Student: The target is a resolvase from Bacillota, with this sequence: MTKYGYARVSTASQSTKEQIQQLLENGVEKNIFSEKFTGTKRDRPKFNQLLDCLKPGDEIVVTELDRFARNTREALEIIEPLLDDNVTIKVLNLGTIENTSGE

The starting binder is a nanobody, numbered sequentially along its chain: QVQLVESGGGLVQAGGSLRLSCAASGSTFDYYSMGWYRQAPGKERELVAAISSAGRTEYADSVKGRFTISRDNAKNTVYLQMNSLKPEDTAVYYCNFRIGPIGFNPDGKHSYWGKGTPVTVSS

Backbone model:
């Protein structure tokens, strides 16, 4: 089981540093993918690289849901297939999407 | 409604070439792996080639050096260039779109399959 972190940069670099610090504090050791927000789905090369690394049992950690996807519909389109393949999504301000008793 | 439309199959002489295309409509598949599988009569379906959302490719040993997979995300389309075709390449070729890396189950609840395009390679 590997934990991957994803941080999405706005125009303010301070937000990215805060996301990375939160990921580190929550046990994401060295697998943090970060990239600038560009406004389109097609412009997420680091996110696609993260997806390519996944194996069943792995976990993706983001600080907030809107760092993972631009809206709830996009989030569900990505999250549901991953959950079906035993990949866990942890959103630090919400908890694990498929919560276990251990959070 | 997601539909996968395959094209480019047919009858070809050994040593010839074909180019398969598979286009998806109804959604955006930027986060999906795309691939080609084939099934000959009486055989199990096998992976031929796949390309991840990050662009990494994998090929069956039997086609390496002869087949090339590529994708065009703007058109939600995957291609398979098949060169130096052999009679053993005869099969129905299916495209598959699914989220996640190439090694994930292609028959998952959120995967999509084309109807298949037959390829016959005559000697």
């Amino acid at each position: 089981m590997t934990k991957y972190g994803y941080a999405r940069v706005s125009t303010a670099s301070q937000s990215t540093k805060e996301q990375i610090q939160q990921l580190l504090e929550n046990g994401v050791e060295k697998n943090i993918f970060s990239e600038k927000f560009t406004g389109t789905k097609r412009d997420r090369p680091k996110f696609n690289q993260l997806l390519d690394c996944l194996k069943p049992g792995d976990e993706i950690v983001v600080t907030e849901l809107d760092r993972f996807a631009r809206n709830t519909r996009e989030a569900l389109e990505i999250i549901e297939p991953l959950l079906d393949d035993n990949v866990t999504i942890k959103v630090l301000n919400l908890g694990t999407i498929e919560n276990t008793s251990g959070e | 409604q997601v539909q996968l439309v395959e094209s480019g199959g047919g009858l070809v002489q050994a040593g010839g070439s074909l180019r398969l295309s598979c286009a998806a409509s109804g959604s955006t598949f930027d986060y999906y792996s795309m691939g080609w599988y084939r099934q000959a009569p009486g055989k199990e379906r096998e992976l031929v080639a796949a390309i991840s959302s990050a662009g990494r490719t994998e090929y069956a040993d039997s086609v390496k050096g002869r087949f090339t997979i590529s994708r065009d995300n703007a058109k939600n389309t995957v291609y398979l260039q098949m060169n130096s075709l052999k009679p053993e390449d005869t099969a129905v070729y299916y495209c598959n779109f699914r989220i996640g890396p190439i090694g994930f189950n292609p028959d998952g609840k959120h995967s999509y399959w084309g109807k298949g395009t037959p390829v016959t390679v005559s000697s």

Tutor: The structures and binding effects discussed here are predictions from a model, not experimental results.

Student: What does P101L do in the binder's CDR3?

Tutor: The mutant is less likely to bind, by the model. Proline rests against the target's D52 and L54. Leucine keeps L54 but trades D52 for K55, P56 and D85, with a backbone hydrogen bond to D85, while the binder's F104 loses the target's K55. Proline's rigidity may help arrange this loop. The starting design remains the template for further changes.

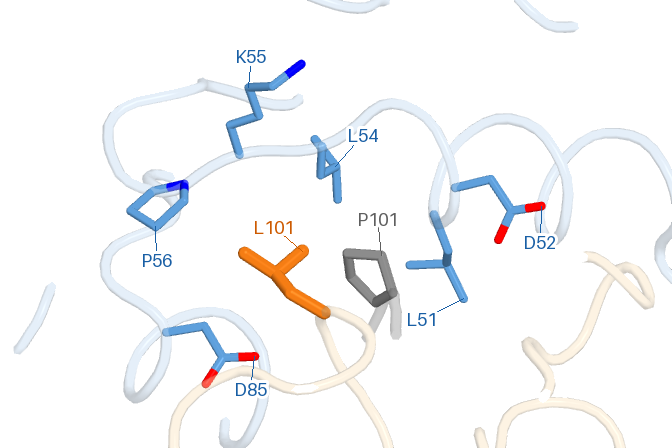
P101L beside target L51, D52, L54, K55, P56 and D85, with the old side chain gray, the new one orange and target residues blue. Here and below, any dashes link polar atoms that lie close in one sampled model; some don't hold up in repeat predictions, and the text doesn't count them.

Student: What about D30Q in CDR1?

Tutor: The modelled interaction gets stronger, and this mutant becomes the template. Aspartate forms a salt bridge with the target's R42, whereas glutamine only brushes that area. Elsewhere, the binder's T28 and Y31 settle against the target's E77 and E74, respectively, and its S53 gains a hydrogen bond to the target's N48 backbone. Shedding a negative charge may suit this largely acidic site.

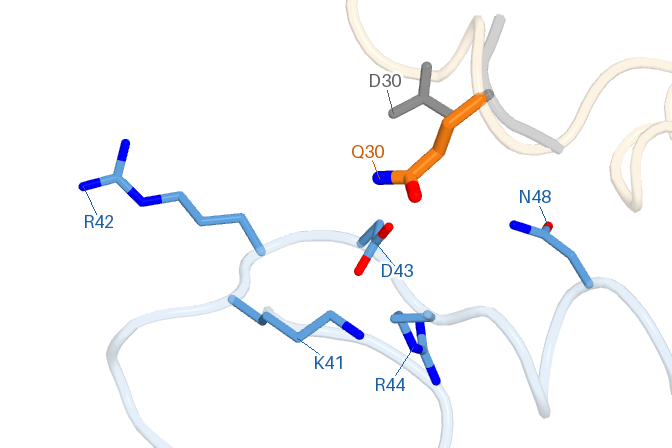
D30Q near target K41, R42, D43, R44 and N48.

Student: How does S52V+P101D fare?

Tutor: By the model, it is far less likely to bind. In the template, S52 hydrogen-bonds to the target's D52, and P101 lies against that same residue. The mutant cannot be placed reliably, so its contacts are unknown. Valine lacks the hydroxyl for that bond, and aspartate would bring one negative charge near another, so either could be responsible.

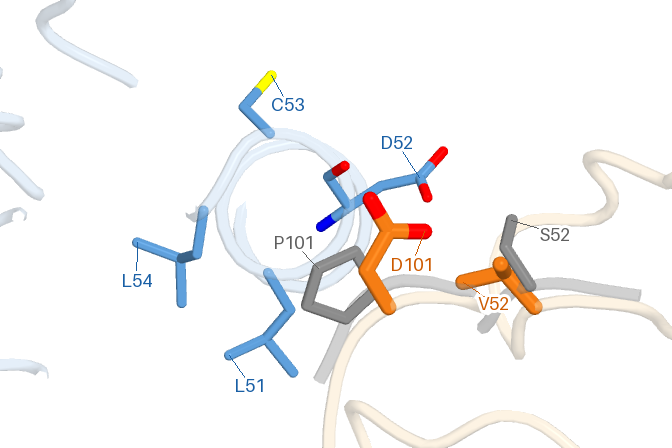
S52V+P101D laid onto the template's pose, with target L51, D52, C53 and L54.

Student: And F104L in CDR3?

Tutor: The modelled interaction is about the same, and the template keeps F104. Phenylalanine spreads across the target's L54, K55, P56, D85 and V87, while leucine reaches only P56 and D85. A smaller hydrophobic side chain apparently suffices in this setting.

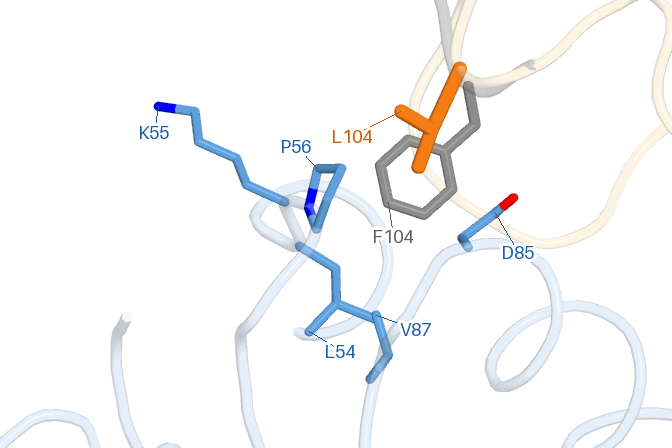
F104L with target L54, K55, P56, D85 and V87.

Student: What happens with R98N+H110Y, both in CDR3?

Tutor: This mutant is more likely to bind, by the model, and both changes enter the template. R98 has a salt bridge with the target's D85 and a hydrogen bond to its P81 backbone; asparagine makes no lasting contact. Tyrosine covers the target's E80, P81 and D84 as histidine does, without histidine's hydrogen bond to D84, though the binder's K109 backbone now supplies one. The larger ring may fit better, or the loop may sit better without arginine. This pair cannot separate those explanations.

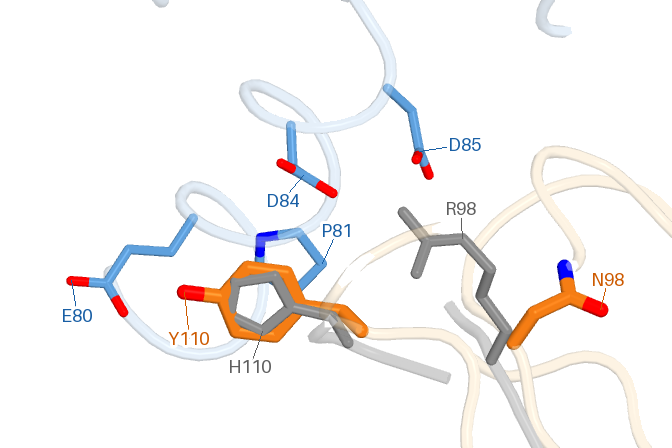
R98N+H110Y with target E80, P81, D84 and D85.

Student: What does S27D+R56E do?

Tutor: It weakens the modelled interaction. In CDR1, S27 grazes the target's E77, and aspartate puts a like charge beside it. In CDR2, glutamate gives up R56's salt bridge with the target's D52. The binder's Y31 also loses its hydrogen bond to the target's E74. Both changes face acid with acid, so repulsion is a plausible cause.

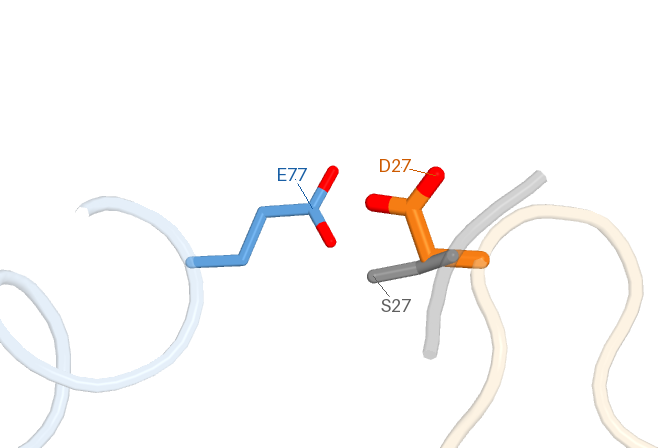
S27D beside target E77.

Student: How about Y31F+K109D?

Tutor: Binding becomes far less likely, by the model, and no dependable pose emerges. The template's Y31 hydrogen-bonds to the target's R44 and E74 while its ring nestles against F47, L51 and I78. Phenylalanine lacks the hydroxyl. The binder's K109 bonds through its backbone to the target's D84, where aspartate would add a nearby negative charge. Either change could account for the loss.

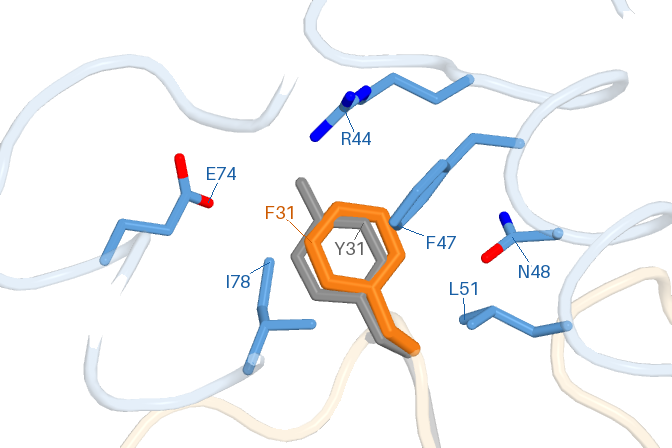
Y31F laid onto the template's pose, with target R44, F47, N48, L51, E74 and I78.

Student: What is the prediction for F104I+Y110K?

Tutor: The modelled interaction gets much weaker. Of phenylalanine's patch on the target, isoleucine retains only P56 and D85. Lysine forms a salt bridge with the target's E80 and still meets P81, but loses tyrosine's contact with D84. The binder's I99 also leaves the target's I78. The new charge pair seems a poor substitute for broad packing, though the blame cannot be divided.

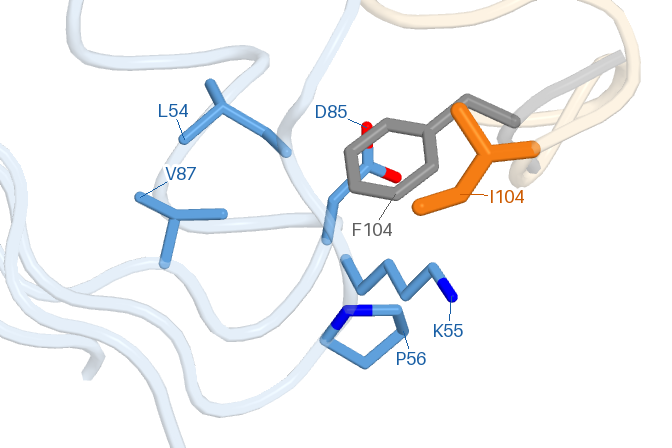
F104I with target L54, K55, P56, D85 and V87.

Student: And Y32R in CDR1?

Tutor: The model makes this mutant less likely to bind. Tyrosine lightly touches the target's E77 and P81, while arginine finds no stable partner. The binder's S27 and T28 actually gain contacts with the target's E77, so the contacts do not readily explain the result.

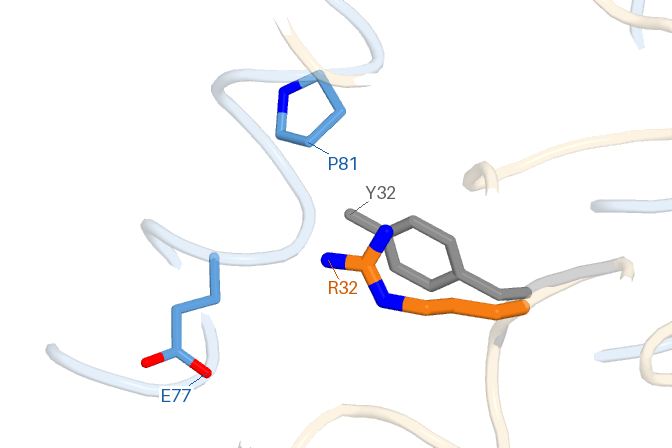
Y32R near target E77 and P81.

Student: What comes of F104W+N105R?

Tutor: The modelled interaction gets weaker. Tryptophan keeps phenylalanine's partners and adds the target's L82, and arginine replaces N105's hydrogen bond to the target's D85 with a salt bridge. However, the binder's K109 loses its backbone bond to the target's D84. The bulkier pair may shift CDR3 enough to outweigh the local gains.

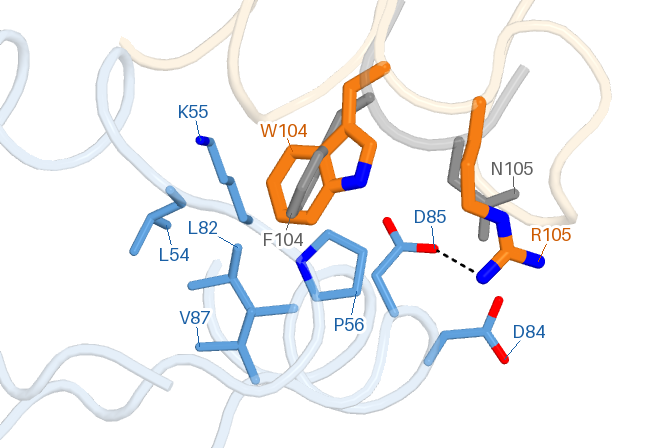
F104W+N105R with target L54, K55, P56, L82, D84, D85 and V87.

Student: How does S53R+Y110I compare with the template?

Tutor: It is much less likely to bind, by the model. In CDR2, S53 hydrogen-bonds to the target's N48; arginine instead reaches the target's L51 and forms a salt bridge with D52, which loses its bond to the binder's S52. Isoleucine has no steady hold on the target's E80, P81 and D84, where tyrosine lies. Disruption in either loop could contribute.

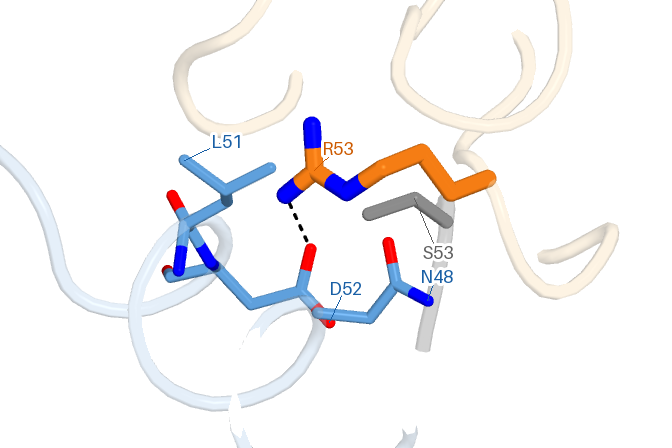
S53R with target N48, L51 and D52.

Student: What about S27W+Y31R?

Tutor: The modelled interaction becomes far weaker, with no trustworthy pose to inspect. Arginine removes the ring that sits against the target's F47, L51 and I78, and could bring a positive charge near its R44. That is a plausible cause, but tryptophan also adds considerable bulk where serine only skims the target's E77.

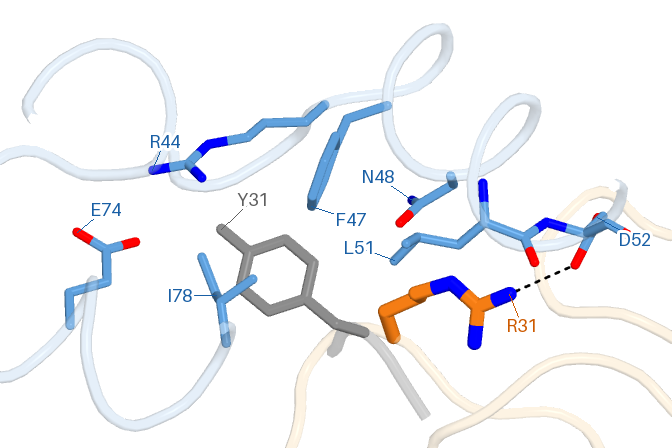
Y31R with target R44, F47, N48, L51, D52, E74 and I78.

Student: And Y31F+I99S?

Tutor: By the model, this mutant is far less likely to bind. Phenylalanine stays in tyrosine's hydrophobic patch but loses the hydrogen bonds to the target's R44 and E74. In CDR3, I99 fits against the target's I78, P81 and L82, whereas serine scarcely reaches P81 and D85. The binder's P101 and F104 lose some packing too. The missing hydroxyl and the missing hydrophobic bulk may both matter.

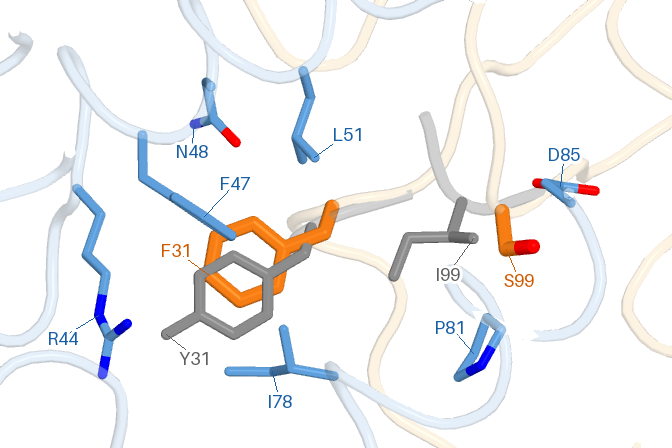
Y31F+I99S with target R44, F47, N48, L51, I78, P81 and D85.

Student: What does I99M+Y110F do?

Tutor: It strengthens the modelled interaction, and the template takes on both changes. Methionine meets the target's I78, P81 and L82 just as isoleucine does, and phenylalanine keeps tyrosine's place on E80, P81 and D84. The binder's N105 gains a hydrogen bond to the target's D84 backbone. A snugger fit along this helix is a reasonable inference, but neither change can be credited alone.

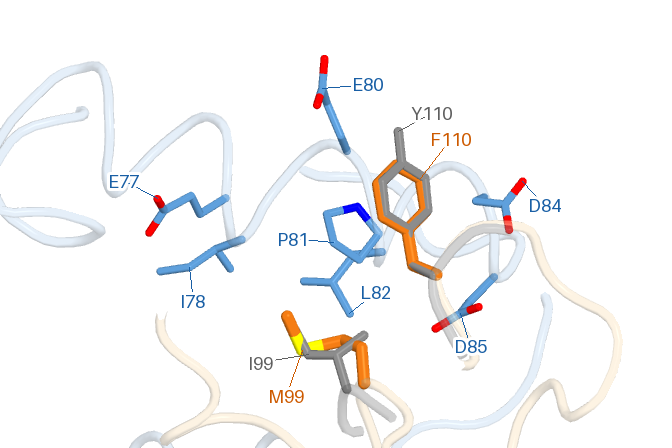
I99M+Y110F with target E77, I78, E80, P81, L82, D84 and D85.

Student: How does N98R+F110K fare?

Tutor: Binding is less likely, by the model. Unlike asparagine, arginine reaches the target's D85 and forms a salt bridge. Lysine keeps only the target's P81 from the patch that phenylalanine covers, and the binder's N105 loses its hydrogen bonds to the target's D84 and D85. These losses may outweigh the bridge.

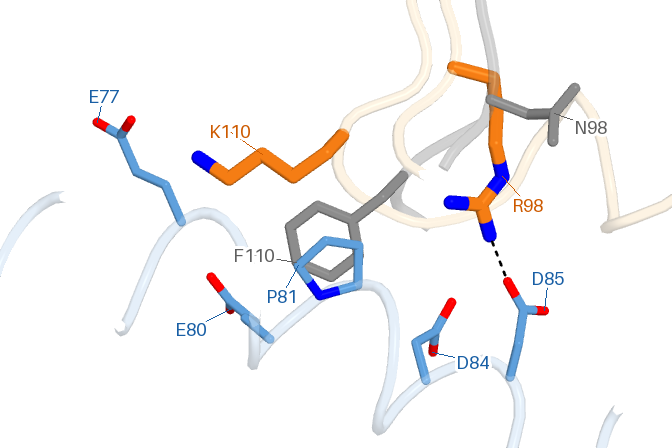
N98R+F110K with target E77, E80, P81, D84 and D85.

Student: What about N98R+F104L?

Tutor: The modelled interaction gets weaker. Arginine again pairs with the target's D85, while leucine shrinks phenylalanine's footprint on the target to P56. The binder's N105 loses its bond to the target's D84 backbone and its packing against D85, which suggests that the loop sits less well.

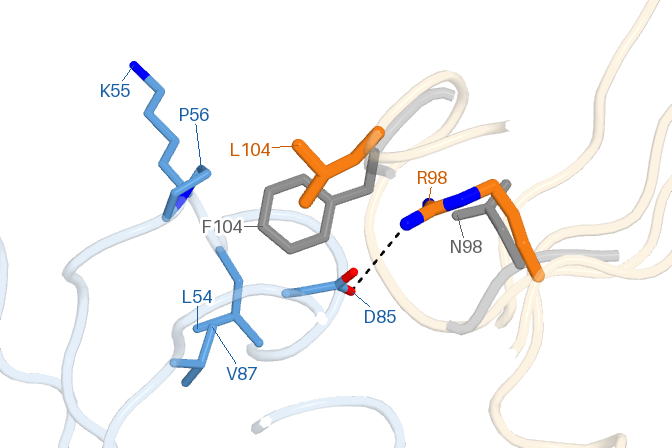
N98R+F104L with target L54, K55, P56, D85 and V87.

Student: And F104L alone on this template?

Tutor: It is about as likely to bind, by the model, so F104 stays. Leucine holds the target's P56 and D85 and gives up L54, K55 and V87 at no evident cost. That points to N98R, alone or in combination, as the source of the previous mutant's decline.

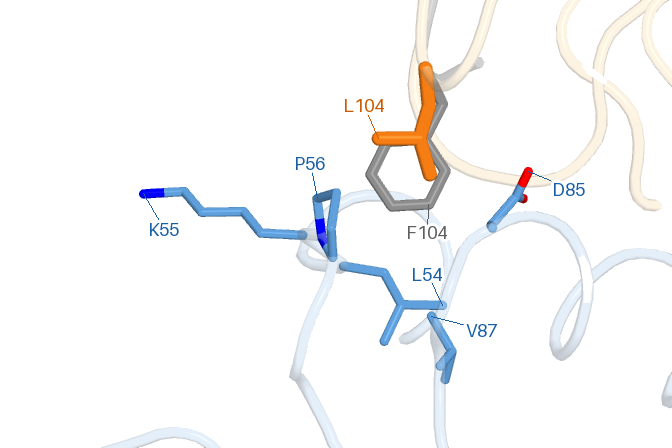
F104L beside target L54, K55, P56, D85 and V87.

Student: What happens with F104L+F110K?

Tutor: The modelled interaction gets far weaker. Leucine now has no persistent contact, and lysine touches only the target's P81. The binder's N105 and K109 both lose their hydrogen bonds to the target's D84. Since F104L alone is tolerated, F110K or the combination appears responsible. The ring at 110 may help hold CDR3 where leucine can reach the target.

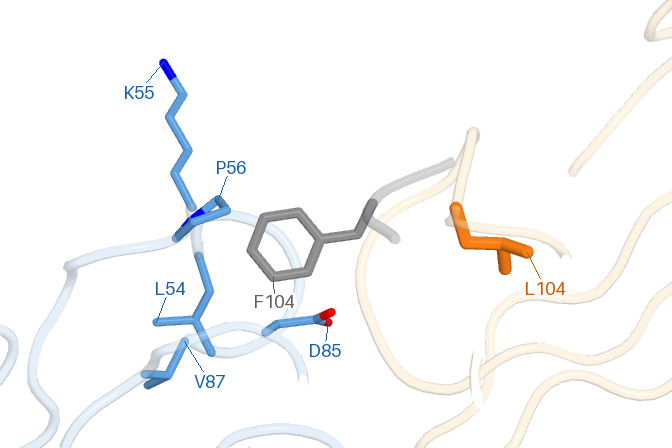
F104L near target L54, K55, P56, D85 and V87.

Student: What does N98R do by itself?

Tutor: The mutant is far less likely to bind, by the model. Asparagine has no steady target partner, and arginine gains the salt bridge with the target's D85, but the binder's N105 loses its bond to the target's D84 backbone. That bond disappears in every N98R mutant, so arginine may disturb the loop. The contacts do not explain why the penalty is larger alone than alongside F104L or F110K.

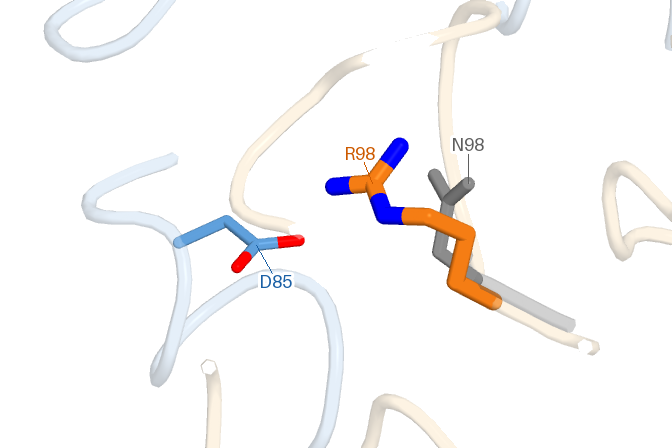
N98R beside target D85.

Student: Which design is best overall?

Tutor: The template carrying D30Q+R98N+I99M+H110F relative to the start. By the model it is far more likely to bind than the starting nanobody, and its interface is predicted with moderate confidence.

Its sequence is: QVQLVESGGGLVQAGGSLRLSCAASGSTFQYYSMGWYRQAPGKERELVAAISSAGRTEYADSVKGRFTISRDNAKNTVYLQMNSLKPEDTAVYYCNFNMGPIGFNPDGKFSYWGKGTPVTVSS

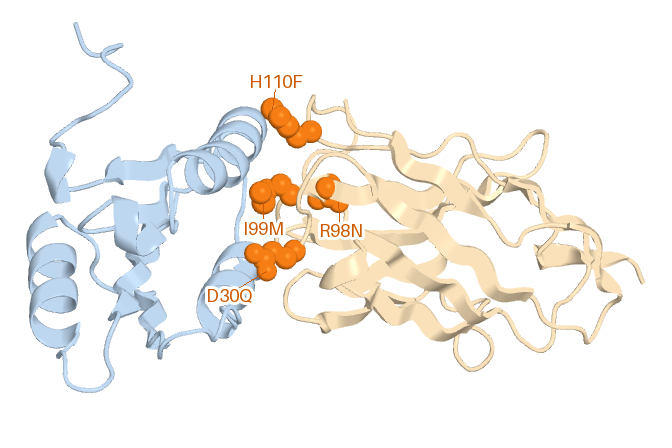
The final complex, with the target pale blue, the binder pale orange and the side chains that differ from the start as orange spheres.

Student: What does this target want from a binder?

Tutor: The predictions favor hydrophobic packing bordered by hydrogen bonds. In CDR1, they favor tyrosine at 31, with its ring against the target's F47, L51 and I78 and hydrogen bonds to R44 and E74, although its replacements all come paired with other changes. Neutral glutamine is preferred to aspartate at 30. In CDR2, the small polar S52 and S53 bond to the target's D52 and N48, respectively, and the binder's R56 supplies a complementary charge for the target's D52.

In CDR3, they favor a hydrophobic side chain at 99 and an aromatic ring at 110, best as methionine and phenylalanine together, around the target's P81. Proline suits 101, and 104 accepts phenylalanine or leucine when the rest of the loop is intact. Asparagine is preferred to arginine at 98, with the binder's N105 and K109 providing hydrogen bonds around the target's D84 and D85.

The predictions argue against placing acidic side chains near the target's D52, E77 or D84, and against giving up the rings at binder positions 31 and 110. Adding positive charge is no shortcut either: the mutants that gain a salt bridge here also lose packing or hydrogen bonds, and their modelled interaction gets weaker.